# An antibody Fv against ribosomal protein uS15

The target is small ribosomal subunit protein uS15 from Bacteroides thetaiotaomicron.

Target sequence: MYLDAAEKQEIFGKYGKSNSDTGSTEAQIALFSYRISHLTEHMKLNRKDYSTERALTMLVAKRRRLLNYLKDKDITRYRSIVKELGLRK

Starting heavy and light chains, each numbered sequentially: VH: QVQLVQSGAEVKKPGSSVKVSCKASGGSVLHLVISWVRQAPGQGLEYLGWIYVYDGETKYNEKFKGRVTITADKSTSTAYMELSSLRSEDTAVYYCARGIKFGRIFLPLRYWGQGTMVTVSS VL: DVVMTQSPLSLPVTLGQPASISCRSSQSVLLSSGNNDLYWFQQRPGQSPRRLIYKISNRDSGVPDRFSGSGSGTDFTLKISRVEAEDVGVYYCMQEHGLLFTFGQGTKLEIK

This is the structural model for those sequences.
């Protein structure tokens, strides 16, 4: 629907890091950021779609938890992904 | 499932303009970036610029700035490249290519159109 | 201002032998910058270009594992471990810089 399998794989290849336990954290943050951007645009056209609004709110919360996890684990990786994705500091 | 279909070949006189279309299908139109690349006969690839279809933002290779205009119609997922003041050295195959851009993420040039031959001759 | 220089420009190879294509950039590829990357493309005769490799060394889906990319800074290499007849074509490196792209001149791979 939003990204095909090859595009998802490219995000993991570009944003996956060396630590295998947390190597997918940056990739997951990037995927959530894509989904959040997509649903945000949907909401501009469909202001009363409350089920999508709730899903968007949940995705933002999930991304925040992943960002907080990364911040606690490795502040340098956190700062790098925030800068790479253009997220608020 | 993603496809890019370009308009047909064109024969043009020097000094005129050409407009090539590129219709994207089979993927999301959100975050869609269409790039344009050309290849003169027997020569290499040359990047022209891109358009972010959602808001019409463009970026051009400085070499072509002032002669190339890239536009889009997001309702039909179609991008257009117009090259003005044509010269014989503009004879080339013109390709469009699809990517995805959101924030600083750029997934460029993953899917390519079939190419459009533009011949400039007197 | 980025210039990408490939060598060799013509590469005749015997079937089953390795091939190596070099690419040098006038500006360093800084992967930690969000607007810099290095790609490889293949263009078979009469076909549109096909992306092979992104971020220096990652193969795209469907690209055989005999293709590999390496390098850093300004110097990059595409290797084919055993050339097959279907590998005939022109290979291009490309640098992403400041949300624009610059191709090398191409390397024509031919079977001897």
């Amino acid at each position: 629907m939003y990204l095909d399998a090859a595009e998802k794989q490219e995000i993991f290849g570009k944003y996956g890091k060396s630590n295998s336990d947390t190597g997918s954290t940056e990739a997951q943050i990037a995927l959530f950021s894509y989904r959040i951007s997509h649903l945000t645009e949907h909401m501009k056209l469909n202001r009363k779609d409350y089920s999508t609004e709730r899903a968007l709110t949940m995705l933002v919360a999930k991304r925040r938890r992943l960002l907080n996890y990364l911040k606690d684990k490795d502040i340098t990786r956190y700062r790098s992904i925030v800068k790479e994705l253009g997220l608020r500091k | 499932q993603v496809q890019l279909v370009q308009s047909g070949a064109e024969v043009k006189k020097p000094g005129s303009s050409v407009k090539v279309s590129c219709k994207a299908s089979g993927g999301s139109v959100l975050h869609l970036v269409i790039s344009w690349v050309r290849q003169a006969p027997g020569q290499g690839l040359e990047y022209l610029g891109w358009i972010y279809v959602y808001d019409g933002e463009t970026k051009y290779n400085e070499k072509f700035k002032g002669r190339v205009t890239i536009t889009a119609d997001k309702s039909t997922s179609t991008a257009y490249m117009e090259l003005s003041s044509l010269r014989s050295e503009d004879t080339a195959v013109y390709y469009c290519a699809r990517g995805i851009k959101f924030g600083r993420i750029f997934l460029p040039l993953r899917y390519w159109g079939q190419g459009t031959m533009v011949t400039v001759s007197s | 201002d980025v210039v990408m220089t490939q060598s060799p420009l013509s590469l005749p190879v015997t079937l089953g032998q390795p091939a190596s294509i070099s690419c040098r950039s006038s500006q360093s590829v800084l992967l930690s910058s969000g607007n810099n990357d290095l790609y490889w493309f293949q263009q078979r005769p009469g076909q549109s270009p096909r992306r092979l490799i992104y971020k220096i060394s990652n193969r795209d889906s469907g690209v055989p594992d005999r293709f590999s990319g390496s390098g850093s800074g300004t110097d990059f290499t595409l290797k084919i471990s055993r050339v097959e007849a279907e590998d005939v074509g022109v290979y291009y490196c490309m640098q992403e810089h400041g949300l624009l792209f610059t191709f090398g001149q191409g390397t024509k791979l031919e079977i001897k």

All structures and effects on binding described here are computed, and none has been tested by experiment.

## The heavy-chain loops

If the binder takes on heavy F106E, its engagement with the target will likely be impaired. In the starting design, the backbone of this CDR-H3 residue hydrogen-bonds to target K14. With glutamate, the complex cannot be modeled reliably. The phenyl ring may help hold the loop in shape, although no dependable contacts confirm this. The starting design remains the baseline.

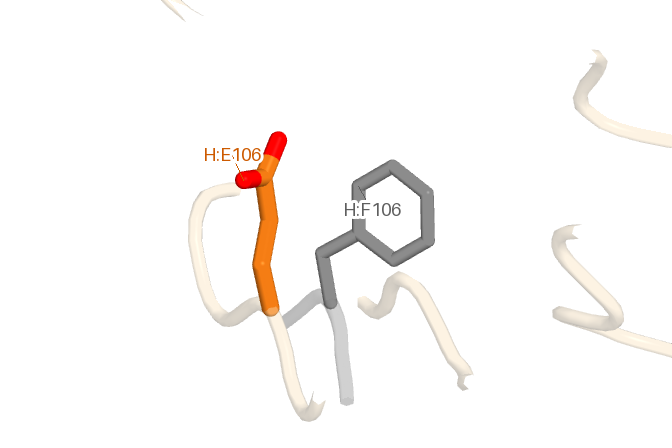
Heavy F106E is shown with the old side chain gray and the new one orange; target residues, blue in close-ups, are too distant to appear here. In every panel, a dashed line is a polar contact in that particular model; only those that persist from model to model count as bonds in the text.

Heavy V29L is predicted to do essentially nothing to binding. Neither side chain at this CDR-H1 position holds a steady contact with the target. Elsewhere, CDR-H3 gains backbone hydrogen bonds to target Y15 while some packing on target K14 disappears. The mutation is set aside.

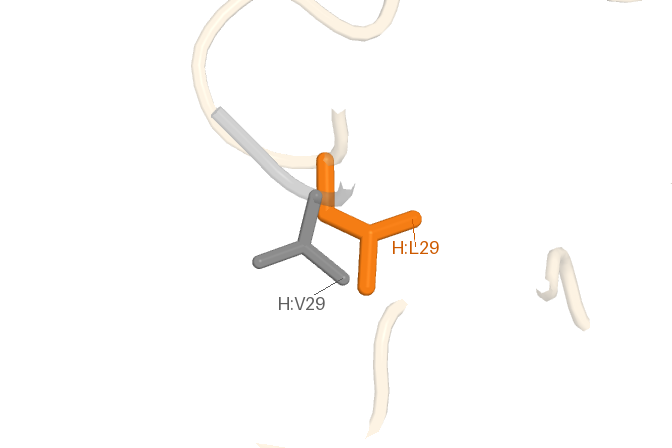
Heavy V29L is shown with no target residue near enough to draw.

With heavy F102L/I105L, predicted affinity rises, and this candidate becomes the baseline. In CDR-H3, heavy F102 lies against target I11 and Y34, whereas leucine keeps Y34 and trades I11 for S33 and L85. Heavy position 105 rests on target Y15 and L85 before and after, and heavy L30 gains contact with target S37. Leucine may fit this largely nonpolar patch better, but neither mutation can be credited alone.

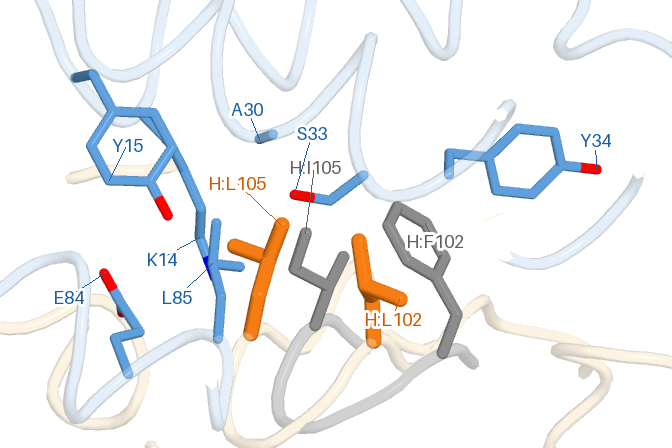
Heavy F102L/I105L is shown among target Y15, S33, Y34, L85 and their neighbors.

Modeled affinity after heavy G26F/L105W stands level with the baseline, which is retained. Heavy position 26 makes no steady contact in either form. The tryptophan keeps target Y15 and L85 and extends to E26, A27, A30, I81 and E84. Meanwhile, heavy L102 exchanges target S33 and L85 for I11, and heavy I100 leaves target E7. There seems to be room for a large ring, though its gains may come at its neighbors' expense.

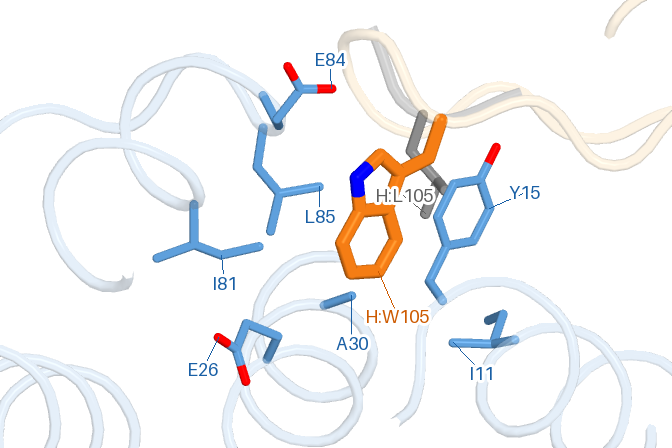
Heavy L105W is shown with target I11, Y15, E26, A30, I81, E84 and L85.

If heavy L105Y/R110E is introduced, the forecast is severe impairment, and the pair is dropped. In the baseline, heavy L105 meets target Y15 and L85, while heavy R110 grazes target A6 and E10. The candidate has no reliable docked arrangement to examine. A glutamate near target E10 could be repelled, or a tyrosine hydroxyl could be costly to bury, but both ideas are conjecture.

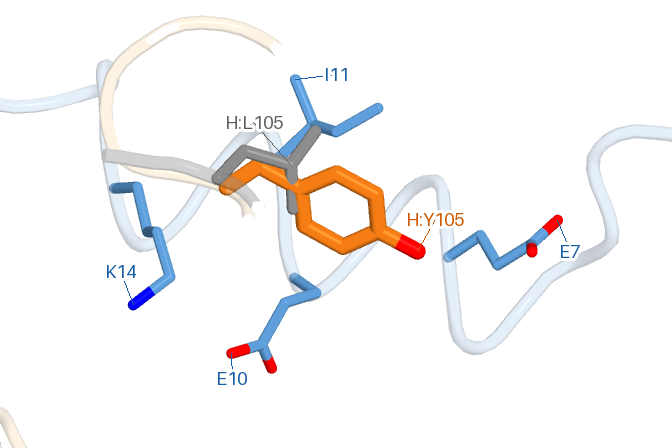
Heavy L105Y is shown near target E7, E10, I11 and K14, with the old binder superimposed on the new pose.

## Both chains along the target helices

Should the binder take on heavy L102M/light Y54N, its engagement will likely be greatly weakened. Methionine keeps target S33 and Y34 and swaps L85 for A30. The light framework tyrosine covers target E10 and G13 and hydrogen-bonds to the Q9 backbone, but the smaller asparagine retains only E10. Hydrogen bonds from heavy F106 and light Y39 to target K14 also vanish. Losing the ring plausibly loosens this region, although methionine may share the blame. Neither mutation is kept.

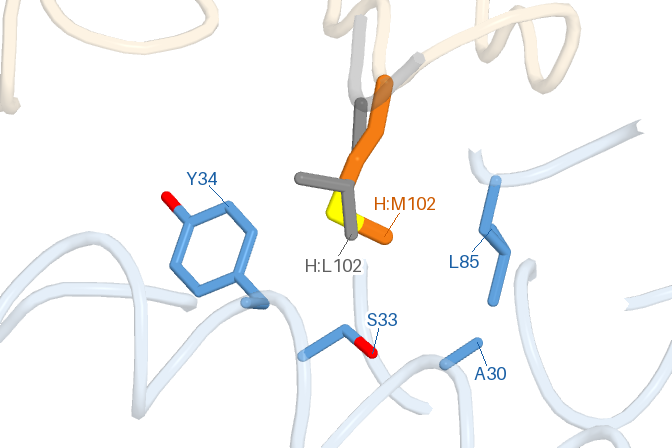
Heavy L102M is shown beside target A30, S33, Y34 and L85.

What heavy I100L does to predicted binding is improve it, and it joins the baseline. Both isomers lie against target E7 from CDR-H3, so the contacts do not explain the gain. Moving the side-chain branch away from the backbone may let the loop settle more comfortably.

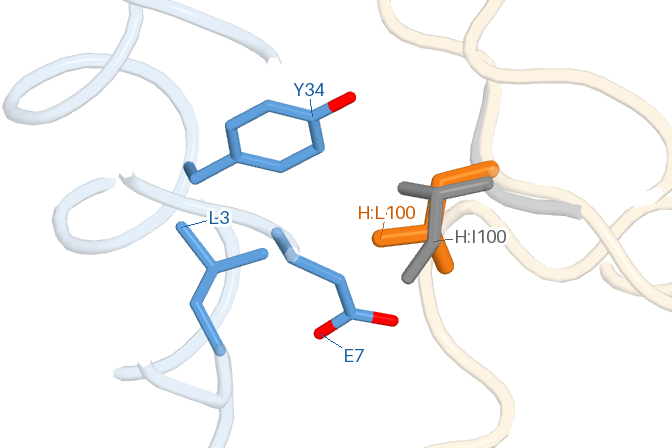
Heavy I100L is shown with target L3, E7 and Y34.

When the binder is modified through light G98D, its computed affinity holds steady. This CDR-L3 position has no lasting contact with the target as glycine or aspartate. Heavy L30 and H31 pick up hydrogen bonds to target Y2 without evident benefit, and the glycine stays.

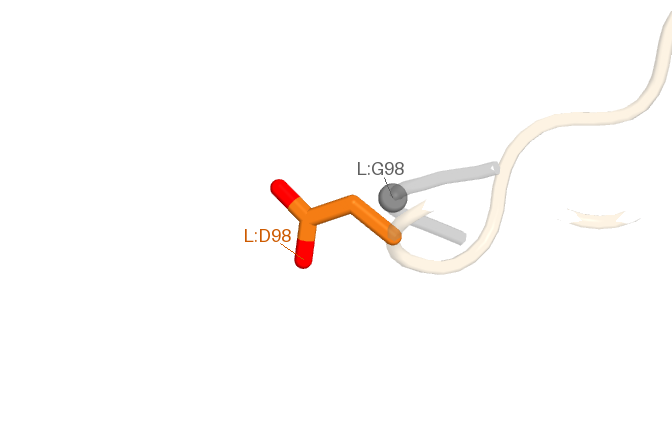
Light G98D is shown with no target residue within drawing range.

Expected affinity after heavy L105R/light G34H falls below the baseline, so both are discarded. Heavy L105 touches target Y15, E84 and L85 and shares a backbone hydrogen bond with E84. Arginine gives up that bond and L85, forming a salt bridge with target E84 and a hydrogen bond to the K14 backbone. In CDR-L1, histidine engages target E84, which glycine only brushes. The new polar contacts may not repay the cost of putting a charge in a nonpolar patch, but the two effects cannot be separated.

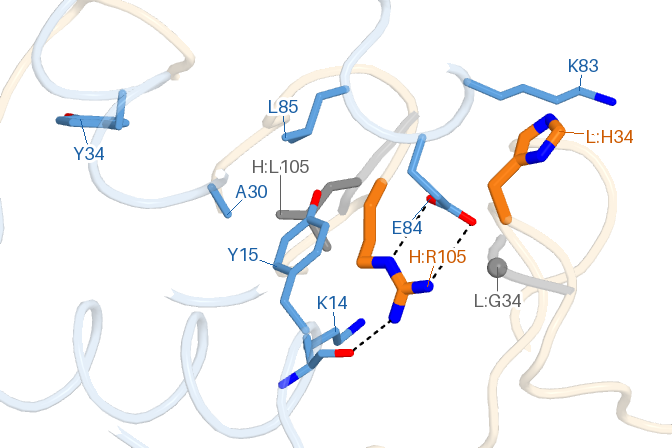
Heavy L105R/light G34H is shown with target residues including K14, Y15, E84 and L85.

## Around target Y34

With heavy V53L, the predicted verdict is a slight improvement, and the mutation is carried forward. This CDR-H2 residue has no steady target contact before or after. Heavy S28 gains a hydrogen bond to target Y34, while heavy L102 loses target L85. The benefit is presumably indirect, perhaps a small adjustment of neighboring loops.

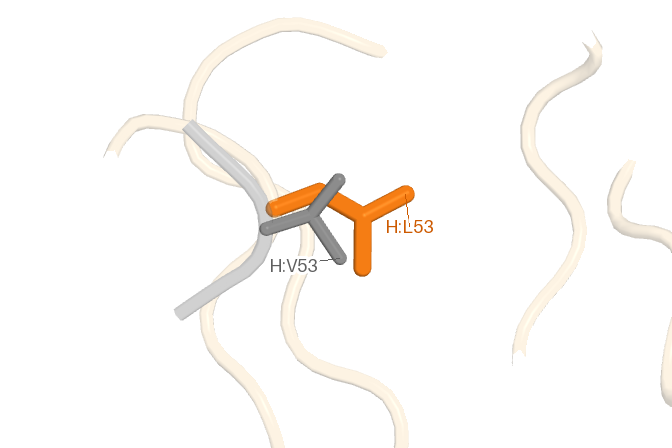
Heavy V53L is shown with no target residue close by.

If the binder acquires heavy S28Y, its engagement will likely be unchanged. The CDR-H1 serine hydrogen-bonds to target Y34. Tyrosine bonds to that residue's backbone and spreads over target Y2, L3 and Y34. Across the interface, however, target K14 loses its salt bridge with light E96, which may offset the broader contact. The baseline keeps serine.

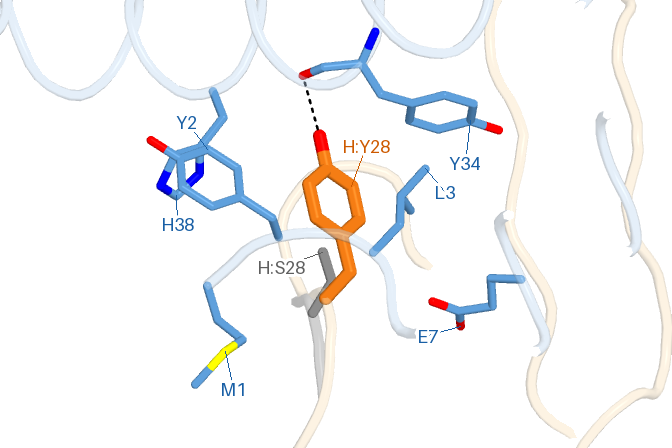
Heavy S28Y is shown with target M1, Y2, L3, E7, Y34 and H38.

Heavy S28D/light Y39E does essentially nothing to modeled binding and is not adopted. Aspartate keeps a hydrogen bond to target Y34 and adds bonds to H38 and the Y2 backbone. On the light chain, glutamate forfeits the tyrosine's bond to target K14 and sits near the like-charged target E10. The salt bridge from light D37 to target K14 goes too. A favorable mutation may be masking an unfavorable one, but neither is tested alone.

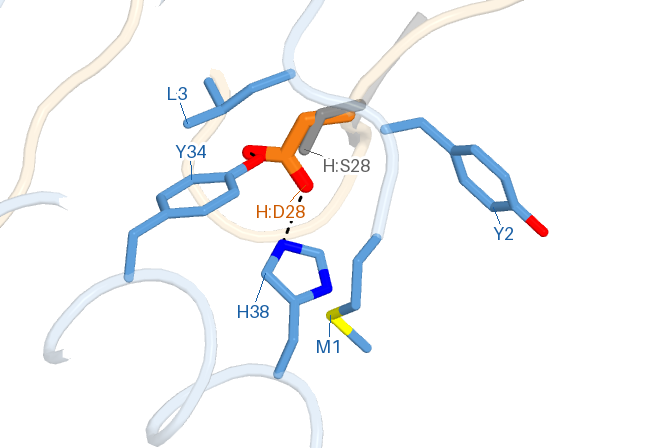
Heavy S28D is shown against target M1, Y2, L3, Y34 and H38.

## The edge at target E84

Under heavy R104L, predicted affinity holds steady. The CDR-H3 arginine lies near the positive charge of target K83. Leucine removes that pairing, rests against K83, and preserves the packing and backbone hydrogen bond with target E84. This suggests that the shared contacts matter more here than charge. Arginine remains in the baseline.

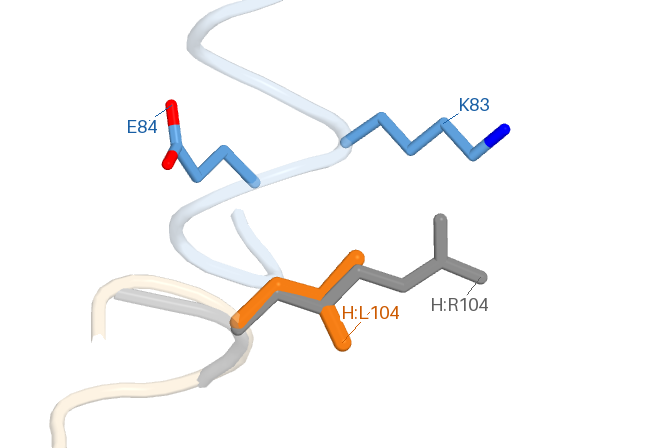
Heavy R104L is shown next to target K83 and E84.

Computed affinity after light G34I/L100T stands slightly above the baseline, and both mutations are adopted. Where glycine only skims target E84, isoleucine nestles against target K14, Y15 and E84. Light position 100, in CDR-L3, has no steady contact either way. Heavy L107 loses target K14, and light Y54 loses its bond to target Q9. The added isoleucine packing is a plausible source of the gain, though an indirect contribution from threonine is possible.

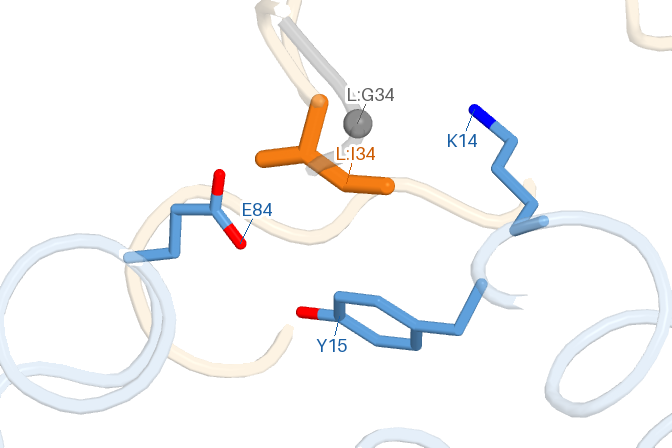
Light G34I is shown with target K14, Y15 and E84.

## The target's N-terminal stretch and the interface rim

If heavy R98K/light Y54N is introduced, the expected result is impairment, and the baseline stands. Heavy R98 forms a salt bridge with target E7, which lysine scarcely reaches despite having the same charge. At light position 54, asparagine keeps target E10 but loses G13 and K14. Both candidates containing light Y54N fare worse, which points toward a role for the aromatic ring without isolating it.

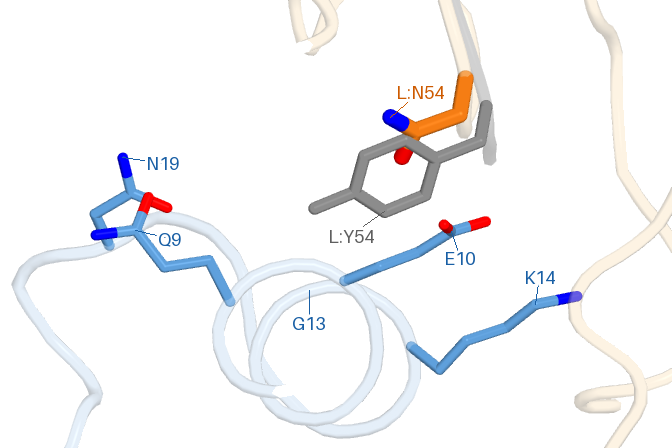
Light Y54N is shown with target Q9, E10, G13, K14 and N19.

If the binder takes on heavy L107N, its engagement will likely be severely impaired. This CDR-H3 leucine sits against target E10 and I11. Asparagine contacts target E10 and K14 and bonds to the E10 backbone, but abandons I11. Hydrogen bonds from heavy Y54 to target E41 and from heavy Y111 to target D4 also disappear. A polar amide of similar size apparently cannot replace the nonpolar contact, and leucine is kept.

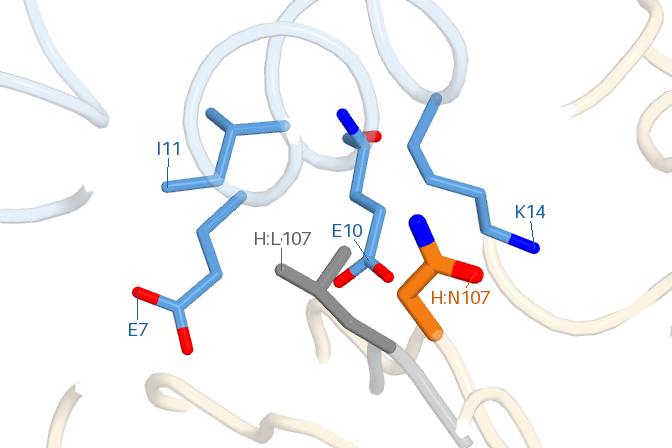
Heavy L107N is shown beside target E7, E10, I11 and K14.

The effect of heavy Y111H/light N58Q on predicted binding is to reduce it. Histidine loses the tyrosine's hydrogen bond to target D4, perhaps for lack of reach. In CDR-L2, the longer glutamine leaves the target G13 backbone to touch S18 and hydrogen-bond with N19. Heavy H31 also loses its bond to target S37. The new contacts seem not to compensate, and the pair is rejected without either mutation being singled out.

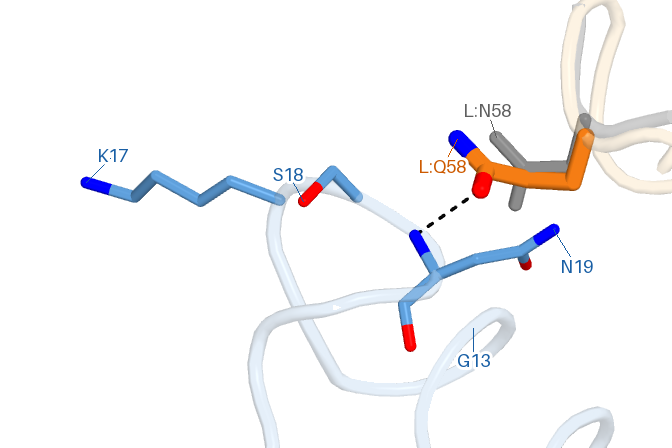
Light N58Q is shown with target G13, K17, S18 and N19.

With light S32Y, modeled affinity stays about the same, and the mutation is left out. Serine and tyrosine alike make only glancing contact with target E84 from CDR-L1, so the ring appears to find nothing useful to cover. Elsewhere, packing is gained on target K14, while heavy Y54 parts from target E41.

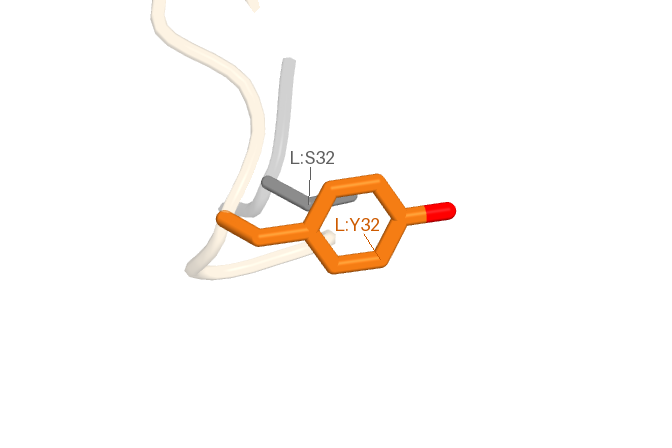
Light S32Y is shown with no target residue near enough to include.

## The assembled interface

The best design carries heavy V53L/I100L/F102L/I105L and light G34I/L100T. It is predicted to bind far better than the starting design, with moderate confidence in the modeled interface.

Its sequences are: VH: QVQLVQSGAEVKKPGSSVKVSCKASGGSVLHLVISWVRQAPGQGLEYLGWIYLYDGETKYNEKFKGRVTITADKSTSTAYMELSSLRSEDTAVYYCARGLKLGRLFLPLRYWGQGTMVTVSS VL: DVVMTQSPLSLPVTLGQPASISCRSSQSVLLSSINNDLYWFQQRPGQSPRRLIYKISNRDSGVPDRFSGSGSGTDFTLKISRVEAEDVGVYYCMQEHGLTFTFGQGTKLEIK

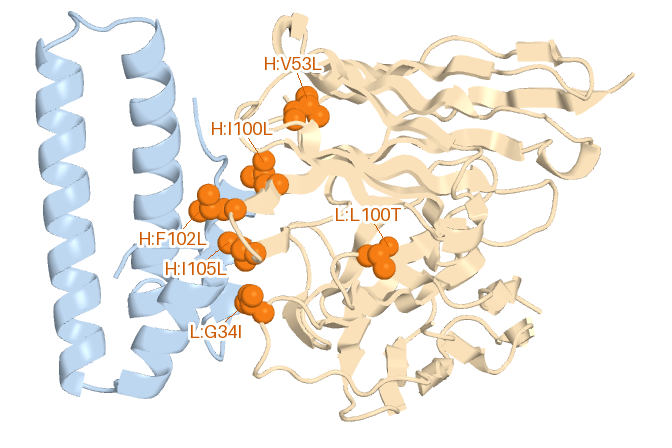
The whole final complex is shown with the target pale blue, the binder pale orange, and side chains that differ from the start as orange spheres.

The predictions favor a CDR-H3 that presents medium-sized nonpolar side chains to the target helices. Heavy L107 on target E10 and I11 has the clearest support, followed by heavy L100 on target E7. Heavy L102, on target S33, Y34 and L85, and heavy L105, on target K14 and Y15, are favored as a pair. Heavy position 106 prefers phenylalanine to glutamate. Smaller gains come with heavy L53 and with light I34 accompanied by light T100.

Around this core, the favored design answers target E7 with heavy R98, target E10 with light R51, and target K14 with light D37, Y39 and E96. It keeps the light Y54 ring over target E10, G13 and K14, along with hydrogen bonds from heavy Y111 to target D4 and from light N58 to target G13. Heavy S28, L30, H31 and Y54 line the target helix from Y34 to E41. Support for these surrounding residues comes mostly from modeled contacts or paired mutations.

The predictions argue against asparagine at heavy 107 and glutamate at heavy 106. Less certainly, they disfavor arginine or tyrosine at heavy 105, an acid at heavy 110, and shorter replacements for light Y54, heavy R98 or heavy Y111. Extra bulk or extra contacts alone often leave predicted affinity unchanged, and the gains come mainly from modest changes in the shape of aliphatic side chains.